Substitutions in an antibody Fv designed against the enamine deaminase RidA

The target was RidA from Actinomycetota: MVPFDFPGECSPNGYSNVVTIDSGARLVWTSGQVAAGPDGVVPSGWEEQTRQVFRNLGAALETAGASWEHVVKLTFYVVGTDELPVVRAVRDEFVNVAAPPTSTLIRVAGLLRPEFLLEVEAVAAL

The starting Fv was: VH: EVQLVQSGAEVKKPGASVKVSCKASGYPNPYNFMHWVRQAPGQGLEWIGGILPGNGDTIYRRKFQGRVTMTADTSTSTVYMELSSLRSEDTAVYYCARQWGRSLGYWGQGTLVTVSS VL: DVQVTQSPSSLSASVGDRVTITCRSSQSSYDIDYGYGLSWYLHKPGKAPQLLIYEASFRASGVPDRFSGSGSGTDFTLTISSLQPEDFATYYCMQYSDGLFTFGQGTKVEIK

The two are predicted to dock like this:
């Protein structure tokens, strides 16, 4: 059982509007994750970068004993919006599509290095 | 990287049932839909329905309502489709597929089901 | 019920030809967050279908540049700019709407 609830119906668009978190839940914040893999390689393209970011998020969550079912918020920082369909398709490889996290997506002027297309951070509760 | 491996070919008589399995590798997210699609000889692809393995929610094409049941076993990463009251026109290759966005991105190898008297 | 119609049902073409296949849906699949829920698949006998184009116009990973998708509303097109020997297959469009998938009837592309 998770210590939170998404009131209302699941959004067909892949996010929840609101989350309520139980008193006493253990909260986890990750740092923003970029598309550099364990070997420092940054894949080209939105699909592979998004997948690498989500793998990095999963690894970060794991260090706190959390998994994707515990995630209550995702925040996306993207350098462009033309490729959002692939970002959303890859996100849905990881999140619970029946009870998706709350979400914010922001178009930014740039990320720390010019080859990064996106950065994502997560909040979890367990 | 997700691979879908289906159970082997089946031969059935009219009126029987068939249950086809589809096992996903790579520890796939159980909260993403798995679907079944078939192709009868000389025909096009036909979507049958889908299941969300993590909670068991199903959606079926109206044509198959009442004859199809989809189930999942998340401990083995396996989904099942059972089709009952078989007829000769149910002879087809049955594919499982995993949803990717609003499309079917990953496909099993197919399972031939033959219904003959 | 959504109805999806492809045109033509079949065509004969030579290597190097430009091939155009159309897909018409009885209702729009537009979603403000996701776009059009229209995808294209390649299917050869004895093989699993392969996703080519998703969301009307995006190539799936590993799909060559000669494949492109376009269209809006209810009318969509798959174009193969220069047909290759491995492209002789049956092509399907598929629409996602309200949790349901609907395939077109298919277009068989045969060697001339």
């Amino acid at each position: 059982m998770v210590p939170f609830d998404f009131p209302g119906e699941c959004s067909p668009n892949g996010y929840s509007n609101v989350v309520t978190i139980d008193s006493g839940a253990r909260l986890v914040w990750t740092s923003g994750q970029v598309a550099a893999g364990p070997d420092g390689v940054v894949p080209s393209g939105w699909e592979e970068q998004t997948r690498q970011v989500f793998r990095n998020l999963g690894a970060a969550l794991e260090t706190a004993g959390a998994s994707w079912e515990h995630v209550v918020k995702l925040t996306f920082y993207v350098v462009g919006t033309d490729e959002l369909p692939v970002v959303r398709a890859v996100r849905d490889e990881f999140v619970n599509v029946a009870a998706p996290p709350t979400s914010t997506l922001i178009r930014v002027a740039g990320l720390l290095r010019p080859e990064f297309l996106l950065e994502v951070e997560a909040v979890a509760a367990l | 990287e997700v691979q879908l491996v289906q159970s082997g070919a089946e031969v059935k008589k009219p009126g029987a049932s068939v249950k086809v399995s589809c096992k996903a590798s790579g520890y796939p997210n159980p909260y993403n839909f798995m679907h079944w699609v078939r192709q009868a000889p000389g025909q096009g692809l036909e979507w049958i329905g889908g299941i969300l393995p993590g909670n068991g929610d199903t959606i079926y094409r109206r044509k198959f309502q009442g004859r199809v049941t989809m189930t999942a076993d998340t401990s083995t990463s396996t989904v099942y489709m059972e089709l009952s009251s078989l007829r000769s026109e149910d002879t087809a290759v049955y594919y499982c597929a995993r949803q990717w966005g609003r499309s079917l991105g990953y496909w099993g190898q197919g399972t031939l089901v033959t219904v003959s008297s | 019920d959504v109805q999806v119609t492809q045109s033509p049902s079949s065509l004969s073409a030579s290597v190097g030809d430009r091939v155009t296949i159309t897909c018409r849906s009885s209702q729009s699949s537009y979603d403000i967050d996701y776009g059009y829920g229209l995808s294209w698949y390649l299917h050869k006998p004895g093989k699993a279908p392969q996703l080519l184009i998703y969301e009307a116009s995006f190539r799936a990973s590993g799909v060559p540049d000669r494949f492109s998708g376009s269209g809006s509303g209810t009318d969509f097109t798959l174009t193969i700019s220069s047909l290759q020997p491995e492209d002789f297959a049956t092509y399907y469009c598929m629409q996602y709407s309200d949790g349901l998938f609907t395939f077109g009837q298919g277009t068989k592309v045969e060697i001339k």

The site centred on the target helix carrying Pro85 to Phe94 and the following loop, Val95 to Ala98, with Asn13 and the helical Glu47 and Arg51 nearby. Binder residues carry H: or L: and are numbered sequentially along each chain, while target residues have no prefix. The parent always means the best design so far. All structures and binding effects here were computed rather than measured, and could be mistaken.

The first variant was H:Y31I, in CDR-H1, where the tyrosine lay against Asn96 and shared a backbone hydrogen bond with Val97. Predicted binding after H:Y31I was far worse than the parent's. No reliable pose emerged, so I can only guess that a side chain branched next to the backbone disturbed the loop.

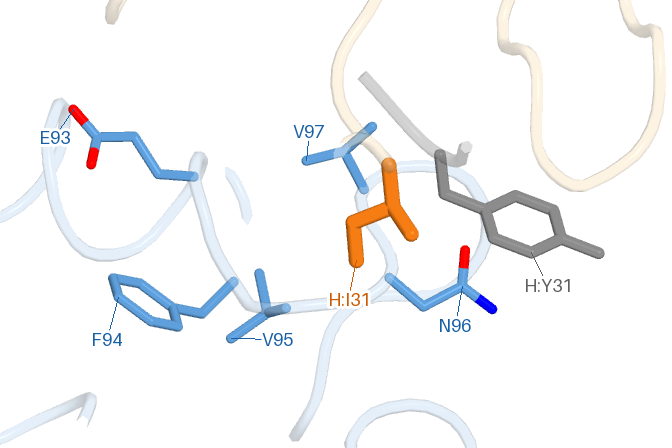
H:Y31I beside target Glu93 to Val97, with the old side chain gray, the new one orange and target residues blue. Dashes in these pictures mark polar contacts in a single prediction; only those that persist from model to model count as bonds in the text.

H:W100L replaced the CDR-H3 tryptophan that covered Val86, Ala89 and Glu93 and hydrogen bonded to Glu93. I'd call it neutral for predicted binding. Leucine touched only Ala89 and Glu93, but H:Tyr106 gained hydrogen bonds to Arg51 and Glu93, which may have offset the lost ring.

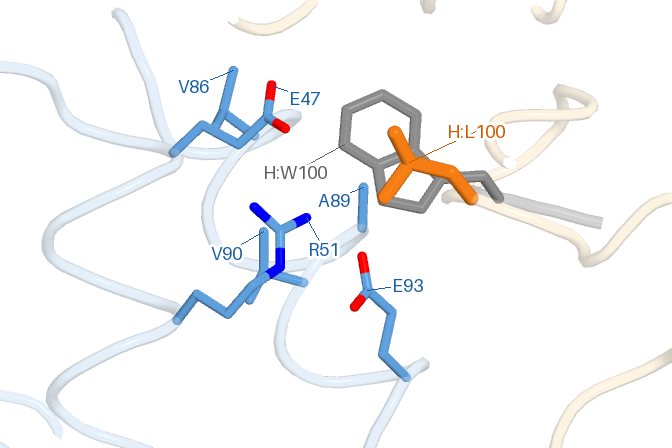
H:W100L with target Val86, Ala89 and Glu93.

H:M34I and L:D33F came together. H:Met34 had no steady target contact, while L:Asp33, in CDR-L1, hydrogen bonded to Asn13 and, through its backbone, to Arg88. So here's the deal with this variant: it was predicted to bind far worse. The complex could not be modelled with confidence, and neither substitution could be blamed individually.

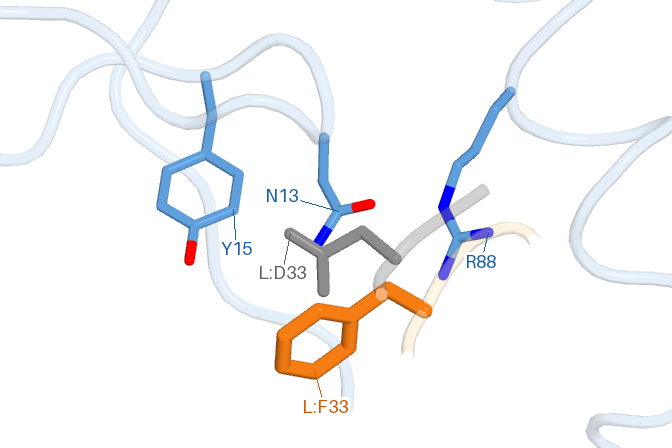
L:D33F with target Asn13, Tyr15 and Arg88.

H:W100M put a flexible chain in place of the ring over Val86, Ala89 and Glu93. With it, the Fv was expected to bind about as before. Methionine reached Glu47 instead, and H:Tyr106 again bonded to Arg51 and Glu93, while H:Asn32 lost its hydrogen bond to the Asp92 backbone. The gains and losses apparently cancelled.

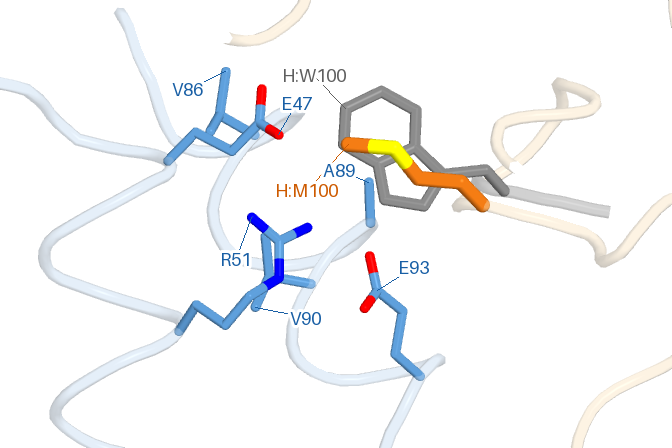
H:W100M with target Glu47, Arg51, Ala89 and Glu93.

H:Y31V returned to the tyrosine beside Asn96 and Val97. The Fv bearing it was computed to engage the target far less tightly than the parent. Again there was no trustworthy pose. Valine shares isoleucine's beta branch and also lacks a ring, and either feature could have been responsible.

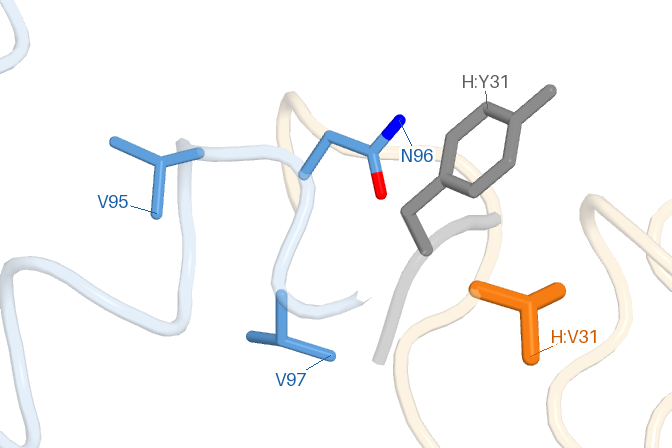
H:Y31V laid onto the parent's pose, with target Val95, Asn96 and Val97.

H:W100F exchanged the tryptophan on the helix for a smaller ring unable to hydrogen bond to Glu93. Swapping it in left a stronger predicted binder, which became the parent. Phenylalanine contacted Glu47, Ala89, Val90 and Glu93. H:Tyr106 bonded to Glu93, L:Tyr54 traded its Pro85 contact for a hydrogen bond to Glu47, and L:Phe58 reached Val86. The compact ring probably fitted the nonpolar patch at Ala89 and Val90 better, since tryptophan, leucine and methionine had all missed Val90.

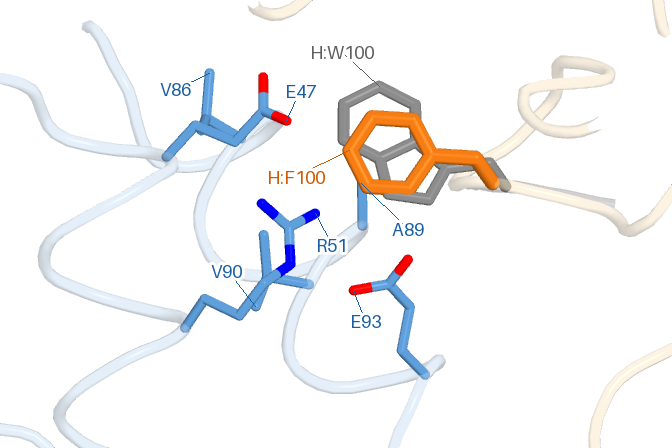
H:W100F with target Glu47, Ala89, Val90 and Glu93.

L:A60R changed a CDR-L2 alanine that only grazed Glu47. Modelled binding afterwards was better than the parent's, and the substitution was carried forward. The arginine formed a salt bridge with Glu47, which presumably outweighed its closeness to the positive Arg51. L:Ser61 also met Glu47, and H:Tyr27 gained packing and a hydrogen bond with Arg55.

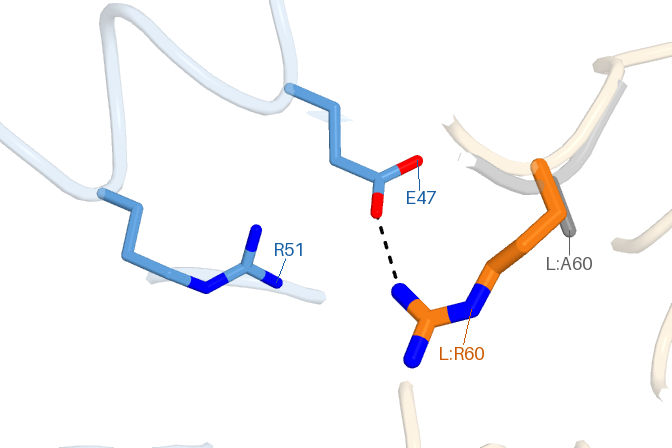
L:A60R with target Glu47 and Arg51.

H:Y31F removed just the hydroxyl from the tyrosine at Asn96 and Val97. I'd call this one neutral in the predictions, and the parent stayed. Phenylalanine held no steady target contact, and H:Tyr27 let go of Arg55, so the contacts did not explain the tolerance. Given the isoleucine and valine results, a ring without a beta branch may have mattered for the loop's own shape.

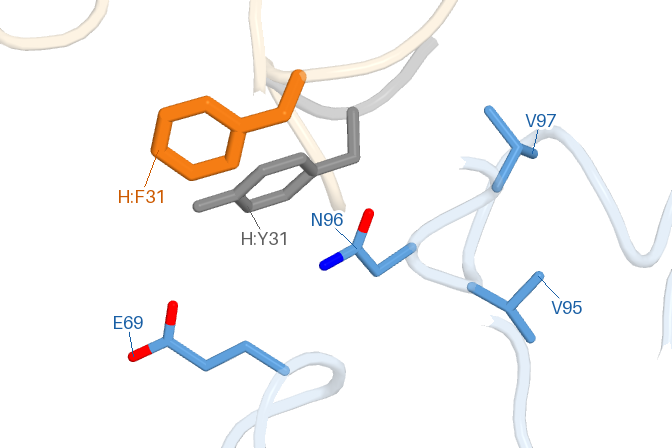
H:Y31F with target Glu69, Val95, Asn96 and Val97.

H:G101D added a side chain to a CDR-H3 glycine that lightly brushed Ala89. The deal here was far worse predicted binding. The aspartate pressed against Ala89, while L:Glu55 lost Pro85 and H:Tyr27 lost Arg55. A carboxylate against a methyl group sheds water without gaining a partner, which was a likely cost, along with crowding.

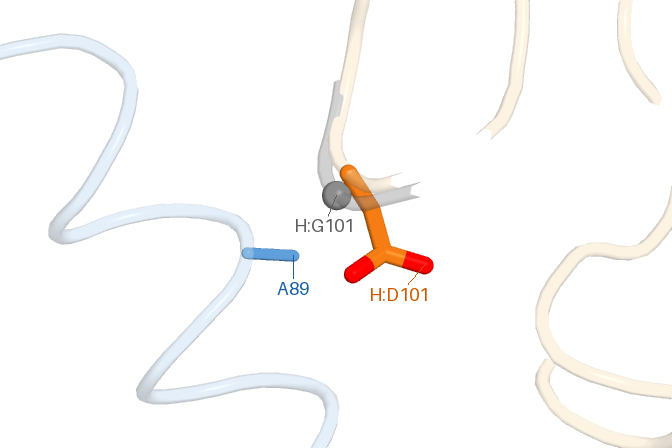
H:G101D with target Ala89.

L:D33G and L:Y34N were made together in CDR-L1. L:Asp33 had bonded to Asn13 and Arg88, while L:Tyr34 had rested on both and hydrogen bonded to Arg91 and the backbones of Asn13 and Gly14. With the pair in place, the Fv was predicted to bind more readily, and it became the parent. L:Gly33 kept the backbone bond to Arg88, L:Asn34 merely skimmed Pro85 and Arg88, and the H:Tyr27 contact with Arg55 disappeared. Lost contacts hardly explain a gain. Perhaps the smaller residues relieved strain, but neither was tested alone.

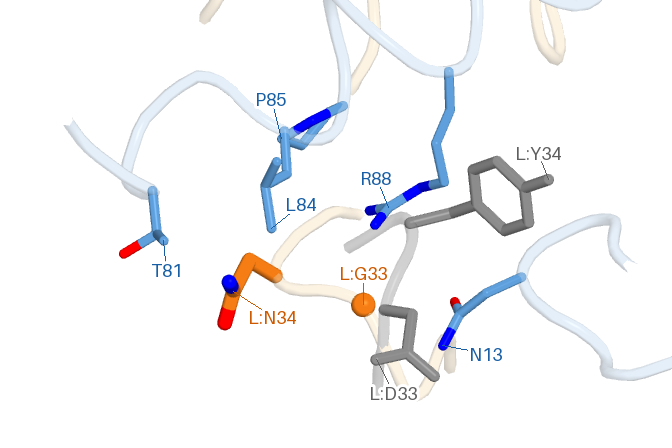
L:D33G and L:Y34N, with the old binder laid onto the new pose, near target Asn13, Pro85 and Arg88.

H:F33M and H:F100I replaced two rings at once, the first lying on Val97 and the second on Glu47, Ala89, Val90 and Glu93. The Fv bearing both was modelled as engaging the target far less tightly than the parent. It had no dependable pose. Losing flat nonpolar surfaces on both loop and helix was a plausible cause, though their shares could not be separated.

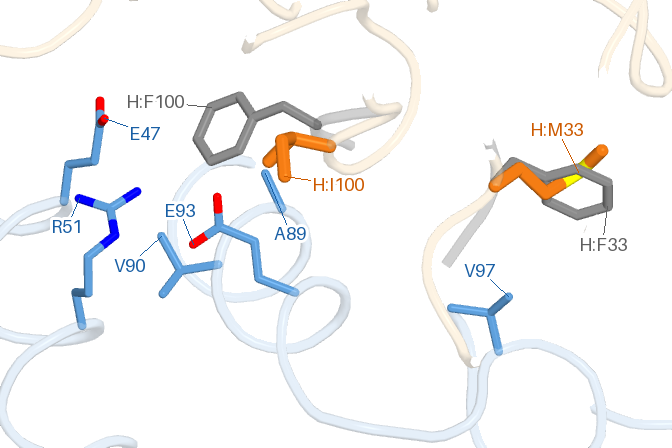
H:F33M and H:F100I laid onto the parent's pose, with target Ala89, Val90, Glu93 and Val97.

H:F100W put tryptophan back where phenylalanine touched Glu47, Ala89, Val90 and Glu93. The swap left a far weaker predicted binder. Tryptophan regained Val86 and its hydrogen bond to Glu93 but missed Val90. L:Tyr54 lost its bond to Glu47, L:Phe58 lost Val86 and H:Leu52 lost Val97. I'd infer that the larger ring shifted the way the Fv sat, at a cost the hydrogen bond could not repay.

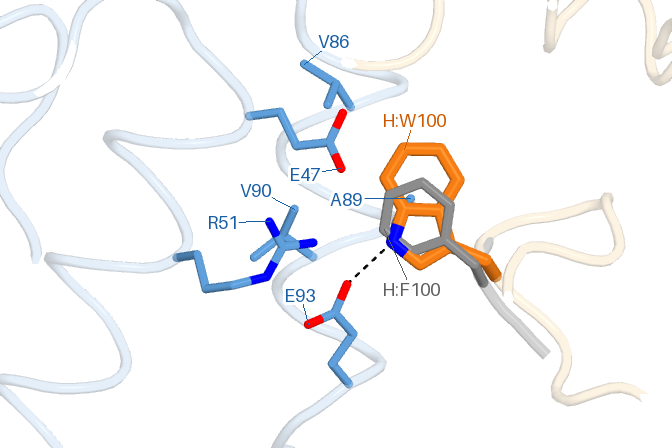
H:F100W with target Glu47, Val86, Ala89, Val90 and Glu93.

H:N55I altered a CDR-H2 asparagine in marginal contact with Ala98. Computed binding after it was on par with the parent's, so it was not kept. Isoleucine made equally faint contact, and H:Asn32 took over from H:Leu52 against Val97. The position was probably too peripheral for polarity to matter much.

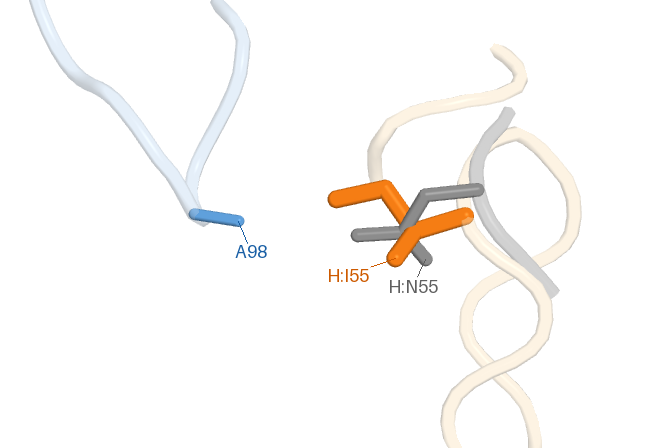
H:N55I with target Ala98.

L:E55Y changed the CDR-L2 glutamate resting on Pro85. I'd call it neutral for expected binding, and the parent stood. Tyrosine rested on Pro85 too, suggesting that this contact needed some side-chain surface but no particular charge.

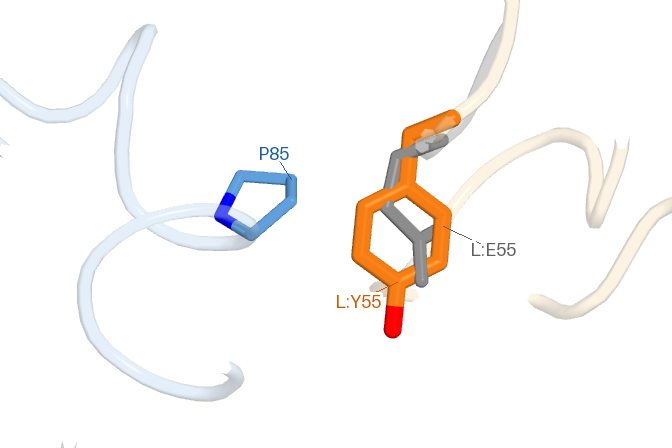
L:E55Y with target Pro85.

The best design combined H:W100F, L:A60R, L:D33G and L:Y34N. It had a confidently modelled interface and was predicted to bind far better than the start.

Its sequence was: VH: EVQLVQSGAEVKKPGASVKVSCKASGYPNPYNFMHWVRQAPGQGLEWIGGILPGNGDTIYRRKFQGRVTMTADTSTSTVYMELSSLRSEDTAVYYCARQFGRSLGYWGQGTLVTVSS VL: DVQVTQSPSSLSASVGDRVTITCRSSQSSYDIGNGYGLSWYLHKPGKAPQLLIYEASFRRSGVPDRFSGSGSGTDFTLTISSLQPEDFATYYCMQYSDGLFTFGQGTKVEIK

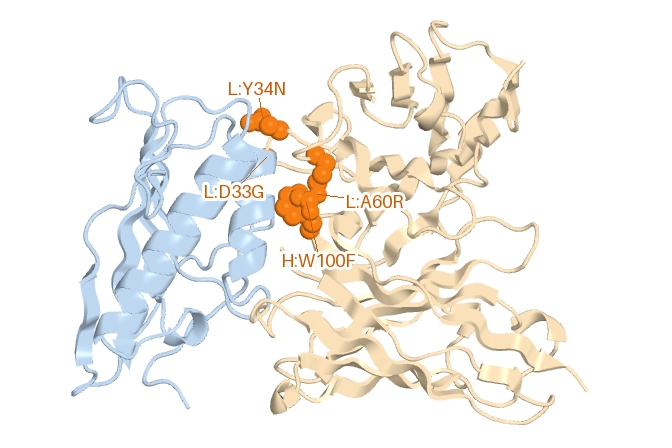
The final complex, with the target pale blue, the binder pale orange and side chains that differ from the start as orange spheres.

For this target, the predictions favored phenylalanine at H:100, lying on Ala89 and Val90, with glycine beside it at H:101. They favored arginine at L:60 to pair with Glu47, which L:Tyr54 and L:Ser61 also contacted. Toward the target loop, they favored an aromatic residue at H:31, and the best model had H:Phe33 on Val97 and H:Asn29 and H:Asn32 hydrogen bonding to the backbone from Asp92 to Val95. In CDR-L1, the smaller pair L:Gly33 and L:Asn34 was preferred, with the backbone bond to Arg88 intact, while H:55 and L:55 each tolerated the one alternative tried. The predictions argued against beta-branched residues at H:31, aspartate at H:101 and tryptophan at H:100, and against pairing H:M34I with L:D33F or H:F33M with H:F100I.